Student: The target is the Halobacterial output domain-containing protein from Haloferacales.

Target sequence: MKTHTFDWKSGSEPSVAIVTAVADTVDKSPSLLPPLQQYIEVDSIDTLLLDSAENGRVIQLSFTYAKTDVTVTSDGYGVVEYGP

Starting binder: NNLDKASEKDGIIVIRLYVLVPLPVSKKRMEEIFEDIIKALEKAGEKSEAHARLLEGTKKRFEELKKIYDEEELNKVIKEKNKEPIVVRSPIKQ

Predicted complex (target, then binder):
């Protein structure tokens, strides 16, 4: 089990932060990962997270991506869990 | 989580959305929170099947909570619903 925490508010789009964190966790170039868009609608997740953070609503979203478990919270917290 | 990873092997992902209403809450404030997140889900895009199901599930929860007029009962139900995600299963696109 590998666990990698990340902050999605400090950089560009939340989706970019997610892909970067997953790539780091699985020790691959982001270009070797399947496109996040195949798993979840990228514009939707980016809009939902940014709008929720801006408006102070508290949400948590979790999903599977590239054989990892991704969890993101509207306060900017993210975590990737990988392996048995 | 192991069930989620097994579902990905079968070409299905599980998406969980937790709407975390701060407690205690008035009925009016609960309605404002849900109306706001429904607008955010509508703004997020219209062509995603997973998004449409998240929106539908959120609207359904809102309608269930709107039927509760006693605020003490409302807060008890919300405490439990904060622990229950809106769950969508979606095929991984090619």
């Amino acid at each position: 089990m590998k666990t990698h925490t990340f902050d999605w508010k400090s950089g560009s789009e939340p989706s970019v932060a997610i892909v970067t964190a997953v790539a780091d966790t699985v020790d691959k170039s982001p270009s070797l990962l399947p496109p996040l868009q195949q798993y979840i609608e990228v514009d939707s997740i980016d809009t939902l997270l940014l709008d929720s953070a801006e408006n102070g609503r508290v949400i948590q979203l979790s999903f599977t991506y590239a054989k990892t478990d991704v969890t993101v919270t509207s306060d900017g917290y993210g975590v990737v869990e990988y392996g048995p | 989580n192991n069930l989620d990873k097994a579902s990905e092997k079968d070409g299905i992902i599980v998406i969980r959305l937790y709407v975390l209403v701060p407690l205690p809450v008035s009925k009016k404030r609960m309605e404002e929170i849900f109306e706001d997140i429904i607008k955010a889900l509508e703004k997020a895009g219209e062509k995603s099947e997973a998004h449409a199901r998240l929106l539908e599930g959120t609207k359904k929860r809102f309608e269930e909570l709107k039927k509760i007029y006693d605020e003490e009962e409302l807060n008890k139900v919300i405490k439990e619903k904060n622990k229950e995600p809106i769950v969508v299963r979606s095929p991984i696109k090619q």

The structures and binding effects here are predictions, not measurements, and may be mistaken.

What happens with I to A at position 13 and R to A at position 16, in the binder's first strand?

Tutor: The calculation strongly disfavors this design, and no reliable complex emerges. In the reference, the starting binder, I13 rests against target Y39, while R16 pairs its backbone with target S62. Alanine can keep a backbone bond but offers Y39 little surface and suits strands poorly. Either mutation could be responsible.

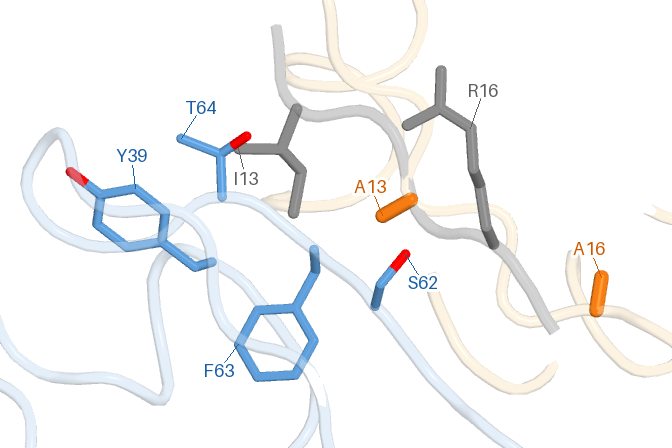
I to A at 13 and R to A at 16, overlaid on the reference pose near target Y39, S62, F63 and T64, with old side chains gray, new ones orange and target residues blue. Throughout, dashed lines are the polar contacts of just the one model drawn; the discussion ignores those that don't recur across predictions.

Student: What about I to R at position 92 and Q to N at position 94, in the binder's tail?

Tutor: Predicted binding is essentially unchanged, so the reference stays. Like isoleucine, R92 lies against target Q38 and Y39, and it adds a hydrogen bond to Y39. Position 94 only grazes Q38 either way. Binder K93 also gains a salt bridge to target E41, but these additions bring no clear benefit.

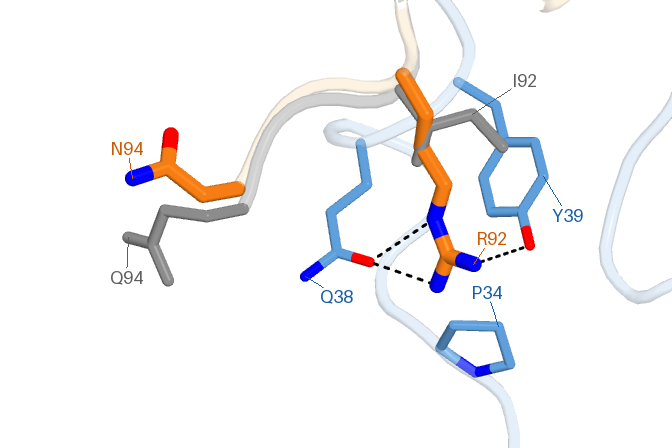
I to R at 92 and Q to N at 94, beside target P34, Q38 and Y39.

Student: And D to F at position 4, in the first helix?

Tutor: The modelled interface deteriorates sharply, leaving no trustworthy pose. Binder D4 sits near target D69, so removing a like charge might have looked helpful. The contacts don't explain the result, though a bulky, nonpolar ring may fit this polar spot badly.

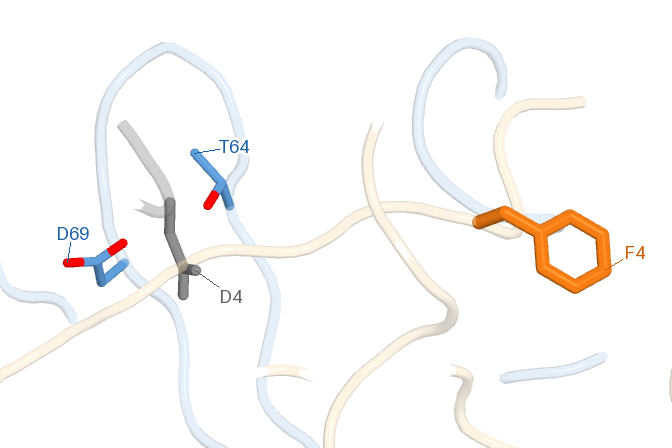
D to F at 4, overlaid on the reference pose near target T64 and D69.

Student: How does N to Q at position 1 fare, together with R to L at position 16?

Tutor: The pair is predicted to impair binding severely, and the binder cannot be placed with confidence. N1, at the chain's tip, only brushes target D69. R16 bonds to target S62 through its backbone, which leucine could also do, so the contacts offer no clear cause.

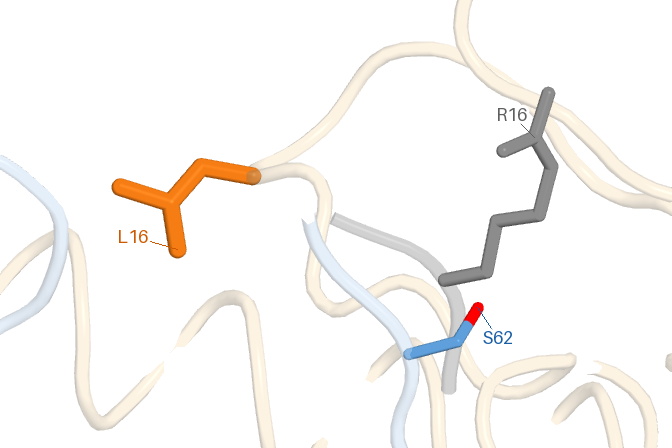
R to L at 16, overlaid on the reference pose beside target S62.

Student: What of Y to N at position 18, in the first strand, and K to S at position 43, in the second helix?

Tutor: This design is heavily disfavored by the calculation, with no dependable pose. Binder Y18 pairs its backbone with target Q60 and leans against that residue, while K43 lies along target T47 and forms a salt bridge with D51. The shorter replacements probably give up both the packing and the charge pair, but their effects cannot be separated.

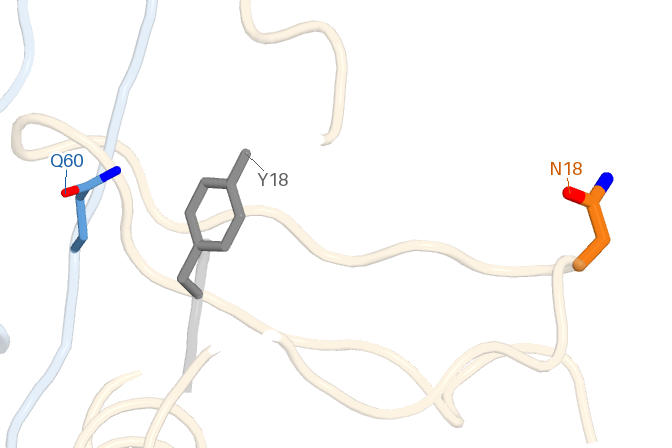
Y to N at 18, overlaid on the reference pose beside target Q60.

Student: Suppose we take I to T at position 13 and Y to E at position 69, in a binder loop?

Tutor: The modelled interface improves, and this becomes the reference. T13 keeps isoleucine's branched shape and its contact with target Y39, and adds hydrogen bonds to target T64, including its backbone. Binder K5 loses its salt bridge to target D69. The new bonds may help, but binder position 69, despite having no steady target contact before or after, could contribute indirectly.

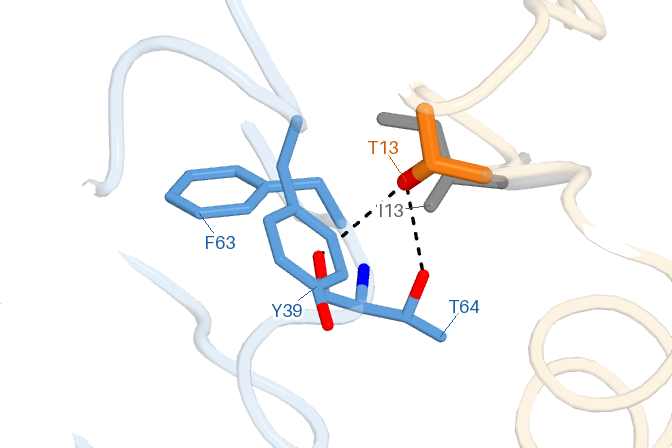
I to T at 13, among target Y39, F63 and T64.

Student: What comes of R to S at position 16 with P to M at position 91, in the second strand?

Tutor: Predicted binding stays about level, and neither mutation is kept. S16 preserves the backbone bond to target S62, which needs no arginine side chain. Position 91 still only skims target Q38. A new contact between binder H51 and target I45 makes no evident difference.

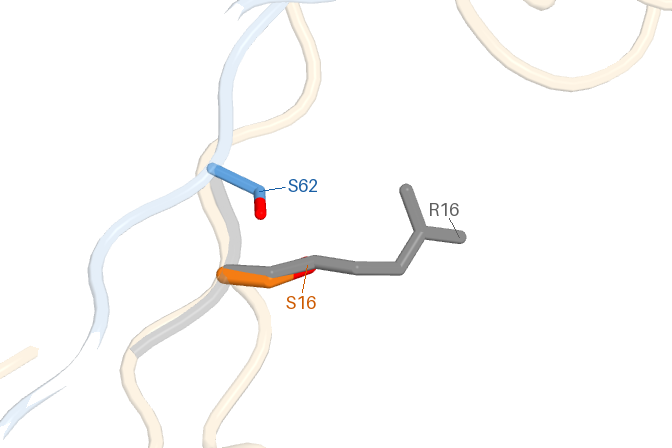
R to S at 16, beside target S62.

Student: And K to R at position 43?

Tutor: The calculation has no real preference, so lysine stays. Arginine maintains the salt bridge to target D51 but loses the contact with T47, suggesting that this packing is dispensable while the positive charge remains.

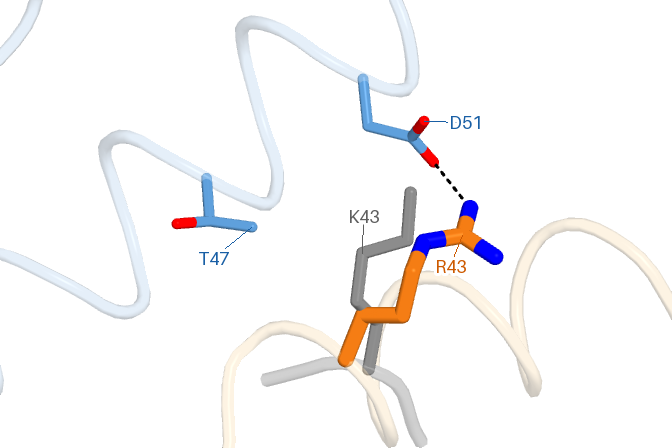
K to R at 43, near target T47 and D51.

Student: How about T to K at position 13 and V to M at its strand neighbor, position 14?

Tutor: Predicted binding is greatly reduced. K13 still meets target Y39 but loses the hydrogen bonds to T64, and M14, like valine, makes only glancing contact with target S62, F63 and T64. Farther away, binder D36 and I37 lose their packing against target R57 and I59, respectively. Replacing branched, strand-favoring residues with long, flexible ones may unsettle the strand.

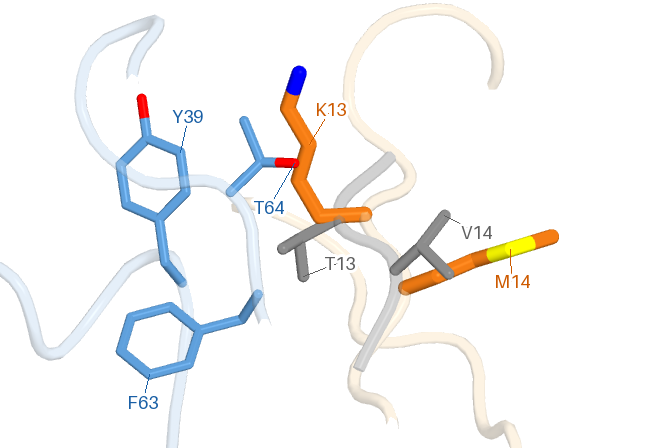
T to K at 13 and V to M at 14, near target Y39, F63 and T64.

Student: What does E to Y at position 8, in the first helix, do with I to S at position 92?

Tutor: They are predicted to impair binding. Binder E8 lies against target Y39 and K67, hydrogen bonding to Y39 and the K67 backbone, whereas tyrosine finds no stable contact. S92 hardly reaches target Q38 and Y39. Binder T13 also trades its bonds to T64 for one to the Y39 backbone. Both mutations strip contacts from Y39, a plausible shared cause.

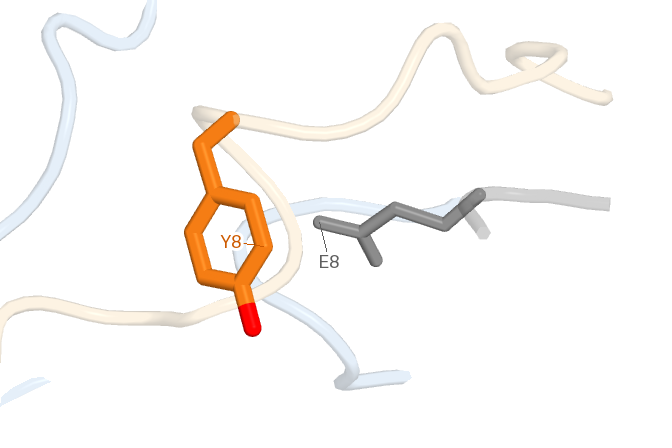
E to Y at 8, with the old binder overlaid on the new pose and no target residue close enough to be drawn.

Student: And H to F at position 51, in the third helix?

Tutor: Predicted binding is improved, making this the reference. Histidine rests against target S44, while phenylalanine also reaches I40, I45, L48 and L61. Its nonpolar ring probably suits this hydrophobic patch better, outweighing a lost contact between binder A44 and target T47.

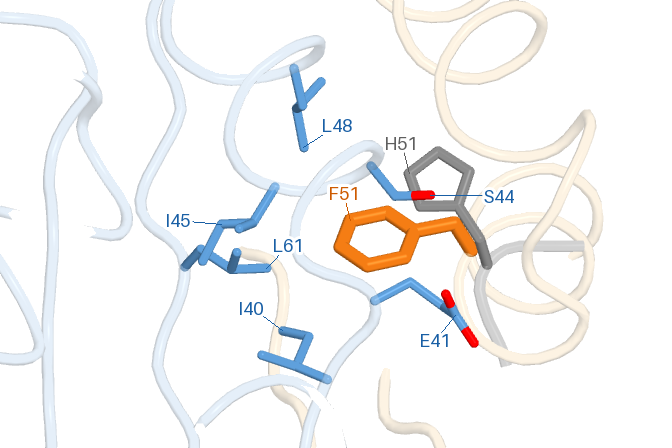
H to F at 51, among target I40, E41, S44, I45, L48 and L61.

Student: What about K to R at position 93, in the tail?

Tutor: The modelled interface holds roughly steady, and the reference stands. R93 retains the backbone bond and packing with target Q38. It loses the salt bridge to target E41, which therefore seems to contribute little.

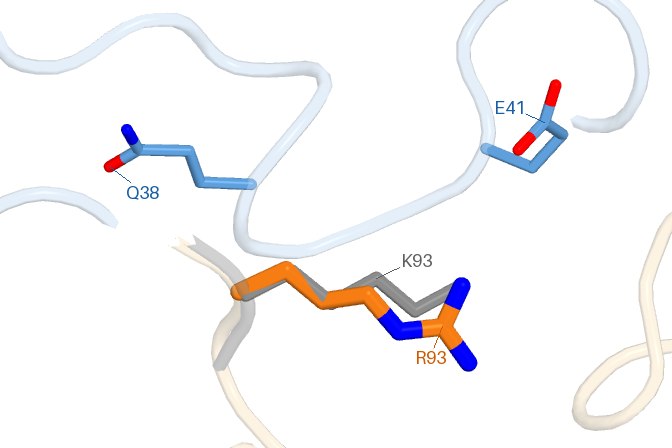
K to R at 93, beside target Q38 and E41.

Student: And R to K at position 16?

Tutor: Predicted binding is virtually unchanged, so arginine stays. Lysine makes the same backbone bond to target S62, as serine does, consistent with a mainly backbone role here.

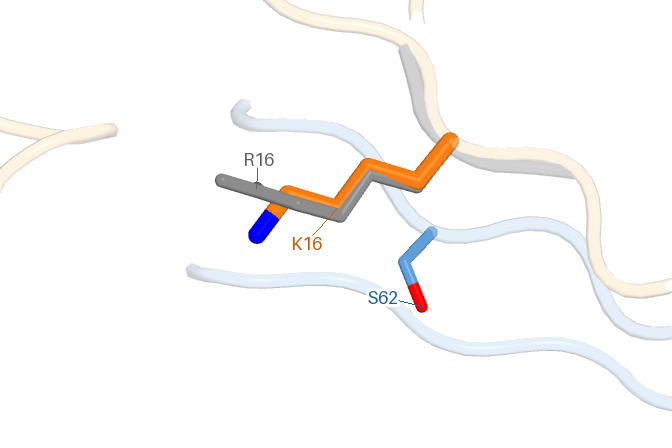
R to K at 16, beside target S62.

Student: How does T to V at position 13 work out with I to V at position 37, in the second helix?

Tutor: The calculation favors this design, which becomes the reference. V13 stays against target Y39 without threonine's hydrogen bond to the T64 backbone, so that bond appears optional. V37 keeps target I59 but releases R57, as does binder D36. Meanwhile binder L20 gains contact with R57 and I59, and binder I33 with V58. The smaller residue at 37 may permit this repacking, though neither mutation can be credited alone.

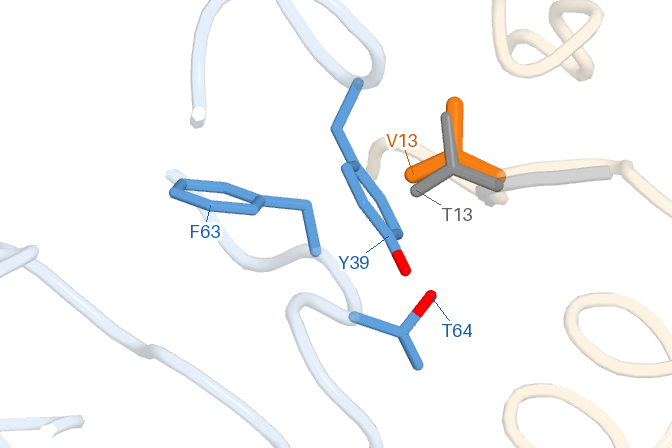
T to V at 13, among target Y39, F63 and T64.

Student: What happens with G to A at position 45, in the second helix, and F to H at position 51?

Tutor: Predicted binding is about the same, and the reference is retained. Binder position 45 has no lasting target contact either way. H51 touches target I40 and S44 but gives up I45, L48 and L61. The contacts don't explain why this costs nothing evident. Helix-favoring alanine may compensate, or phenylalanine's advantage may depend on its surroundings.

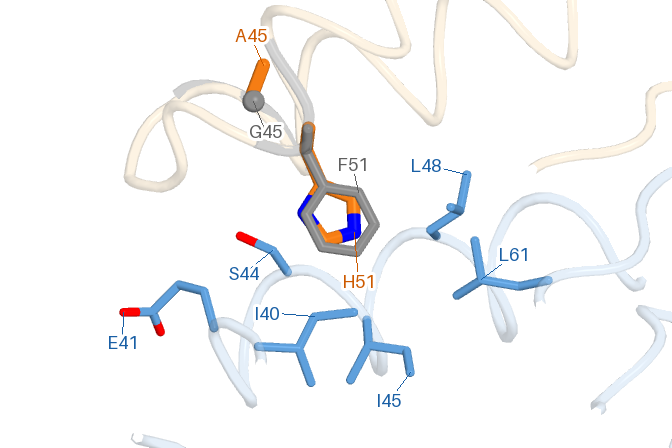
F to H at 51 and G to A at 45, with target I40, E41, S44, I45, L48 and L61.

Student: And L to A at position 17, in the first strand, with L to Q at position 54, in the third helix?

Tutor: The calculation neither favors nor disfavors the pair, and it is not kept. A17 loses leucine's packing against target I59 and L61, and Q54 loses a faint contact with L61. Binder I15 and L20 also part from L61 and I59, respectively, while binder K5 regains its salt bridge to target D69. That may offset the losses, or this patch may have packing to spare.

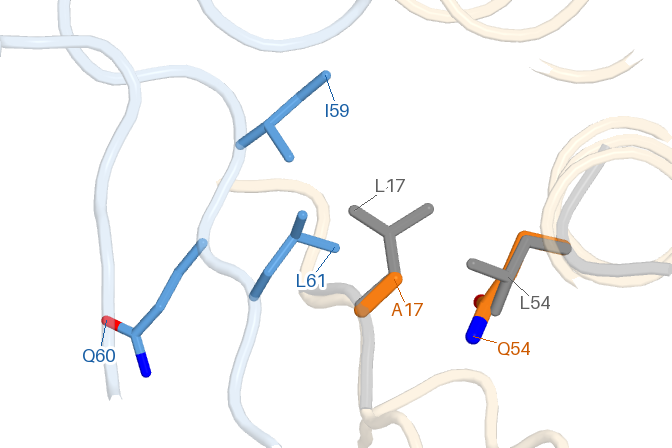
L to A at 17 and L to Q at 54, near target I59, Q60 and L61.

Student: Which design is best overall?

Tutor: The current reference, with I to V at positions 13 and 37, H to F at position 51 and Y to E at position 69. Its predicted binding is greatly improved over the start, and its modelled interface is confident.

Final binder: NNLDKASEKDGIVVIRLYVLVPLPVSKKRMEEIFEDVIKALEKAGEKSEAFARLLEGTKKRFEELKKIEDEEELNKVIKEKNKEPIVVRSPIKQ

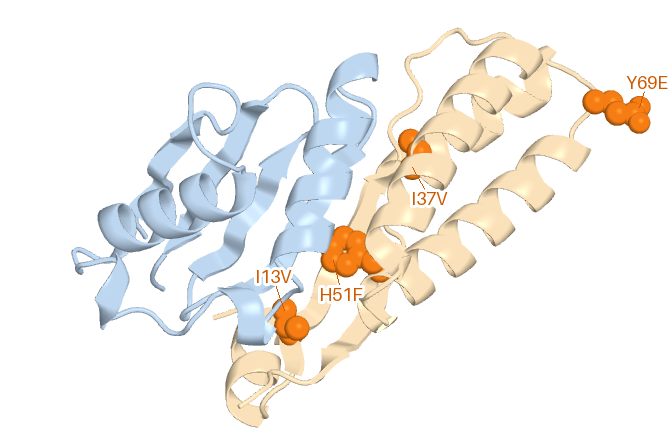
The final complex, with the target pale blue, the binder pale orange and side chains that differ from the start as orange spheres.

Student: So what does this target want from a binder?

Tutor: The predictions favor a strand that pairs binder positions 16, 18 and 20 with the backbone of target S62, Q60 and V58. Nonpolar side chains flank it, with V37 and L20 against target I59, and F51 in the patch around target I40, I45, L48 and L61. That phenylalanine helps on its own, though histidine can serve alongside A45.

Around target Y39, they favor a branched residue such as valine or threonine at binder position 13, glutamate at 8 and a sizable side chain at 92. Either lysine or arginine at 43 suits target D51. Positions 16, 17 and 93 allow some variation, and extra hydrogen bonds or salt bridges do not reliably help.

The clearest mutation to avoid is phenylalanine at position 4. The calculation also argues against alanines at 13 and 16, glutamine at 1 with leucine at 16, asparagine at 18 with serine at 43, lysine at 13 with methionine at 14, and tyrosine at 8 with serine at 92, although those warnings apply only to the pairs.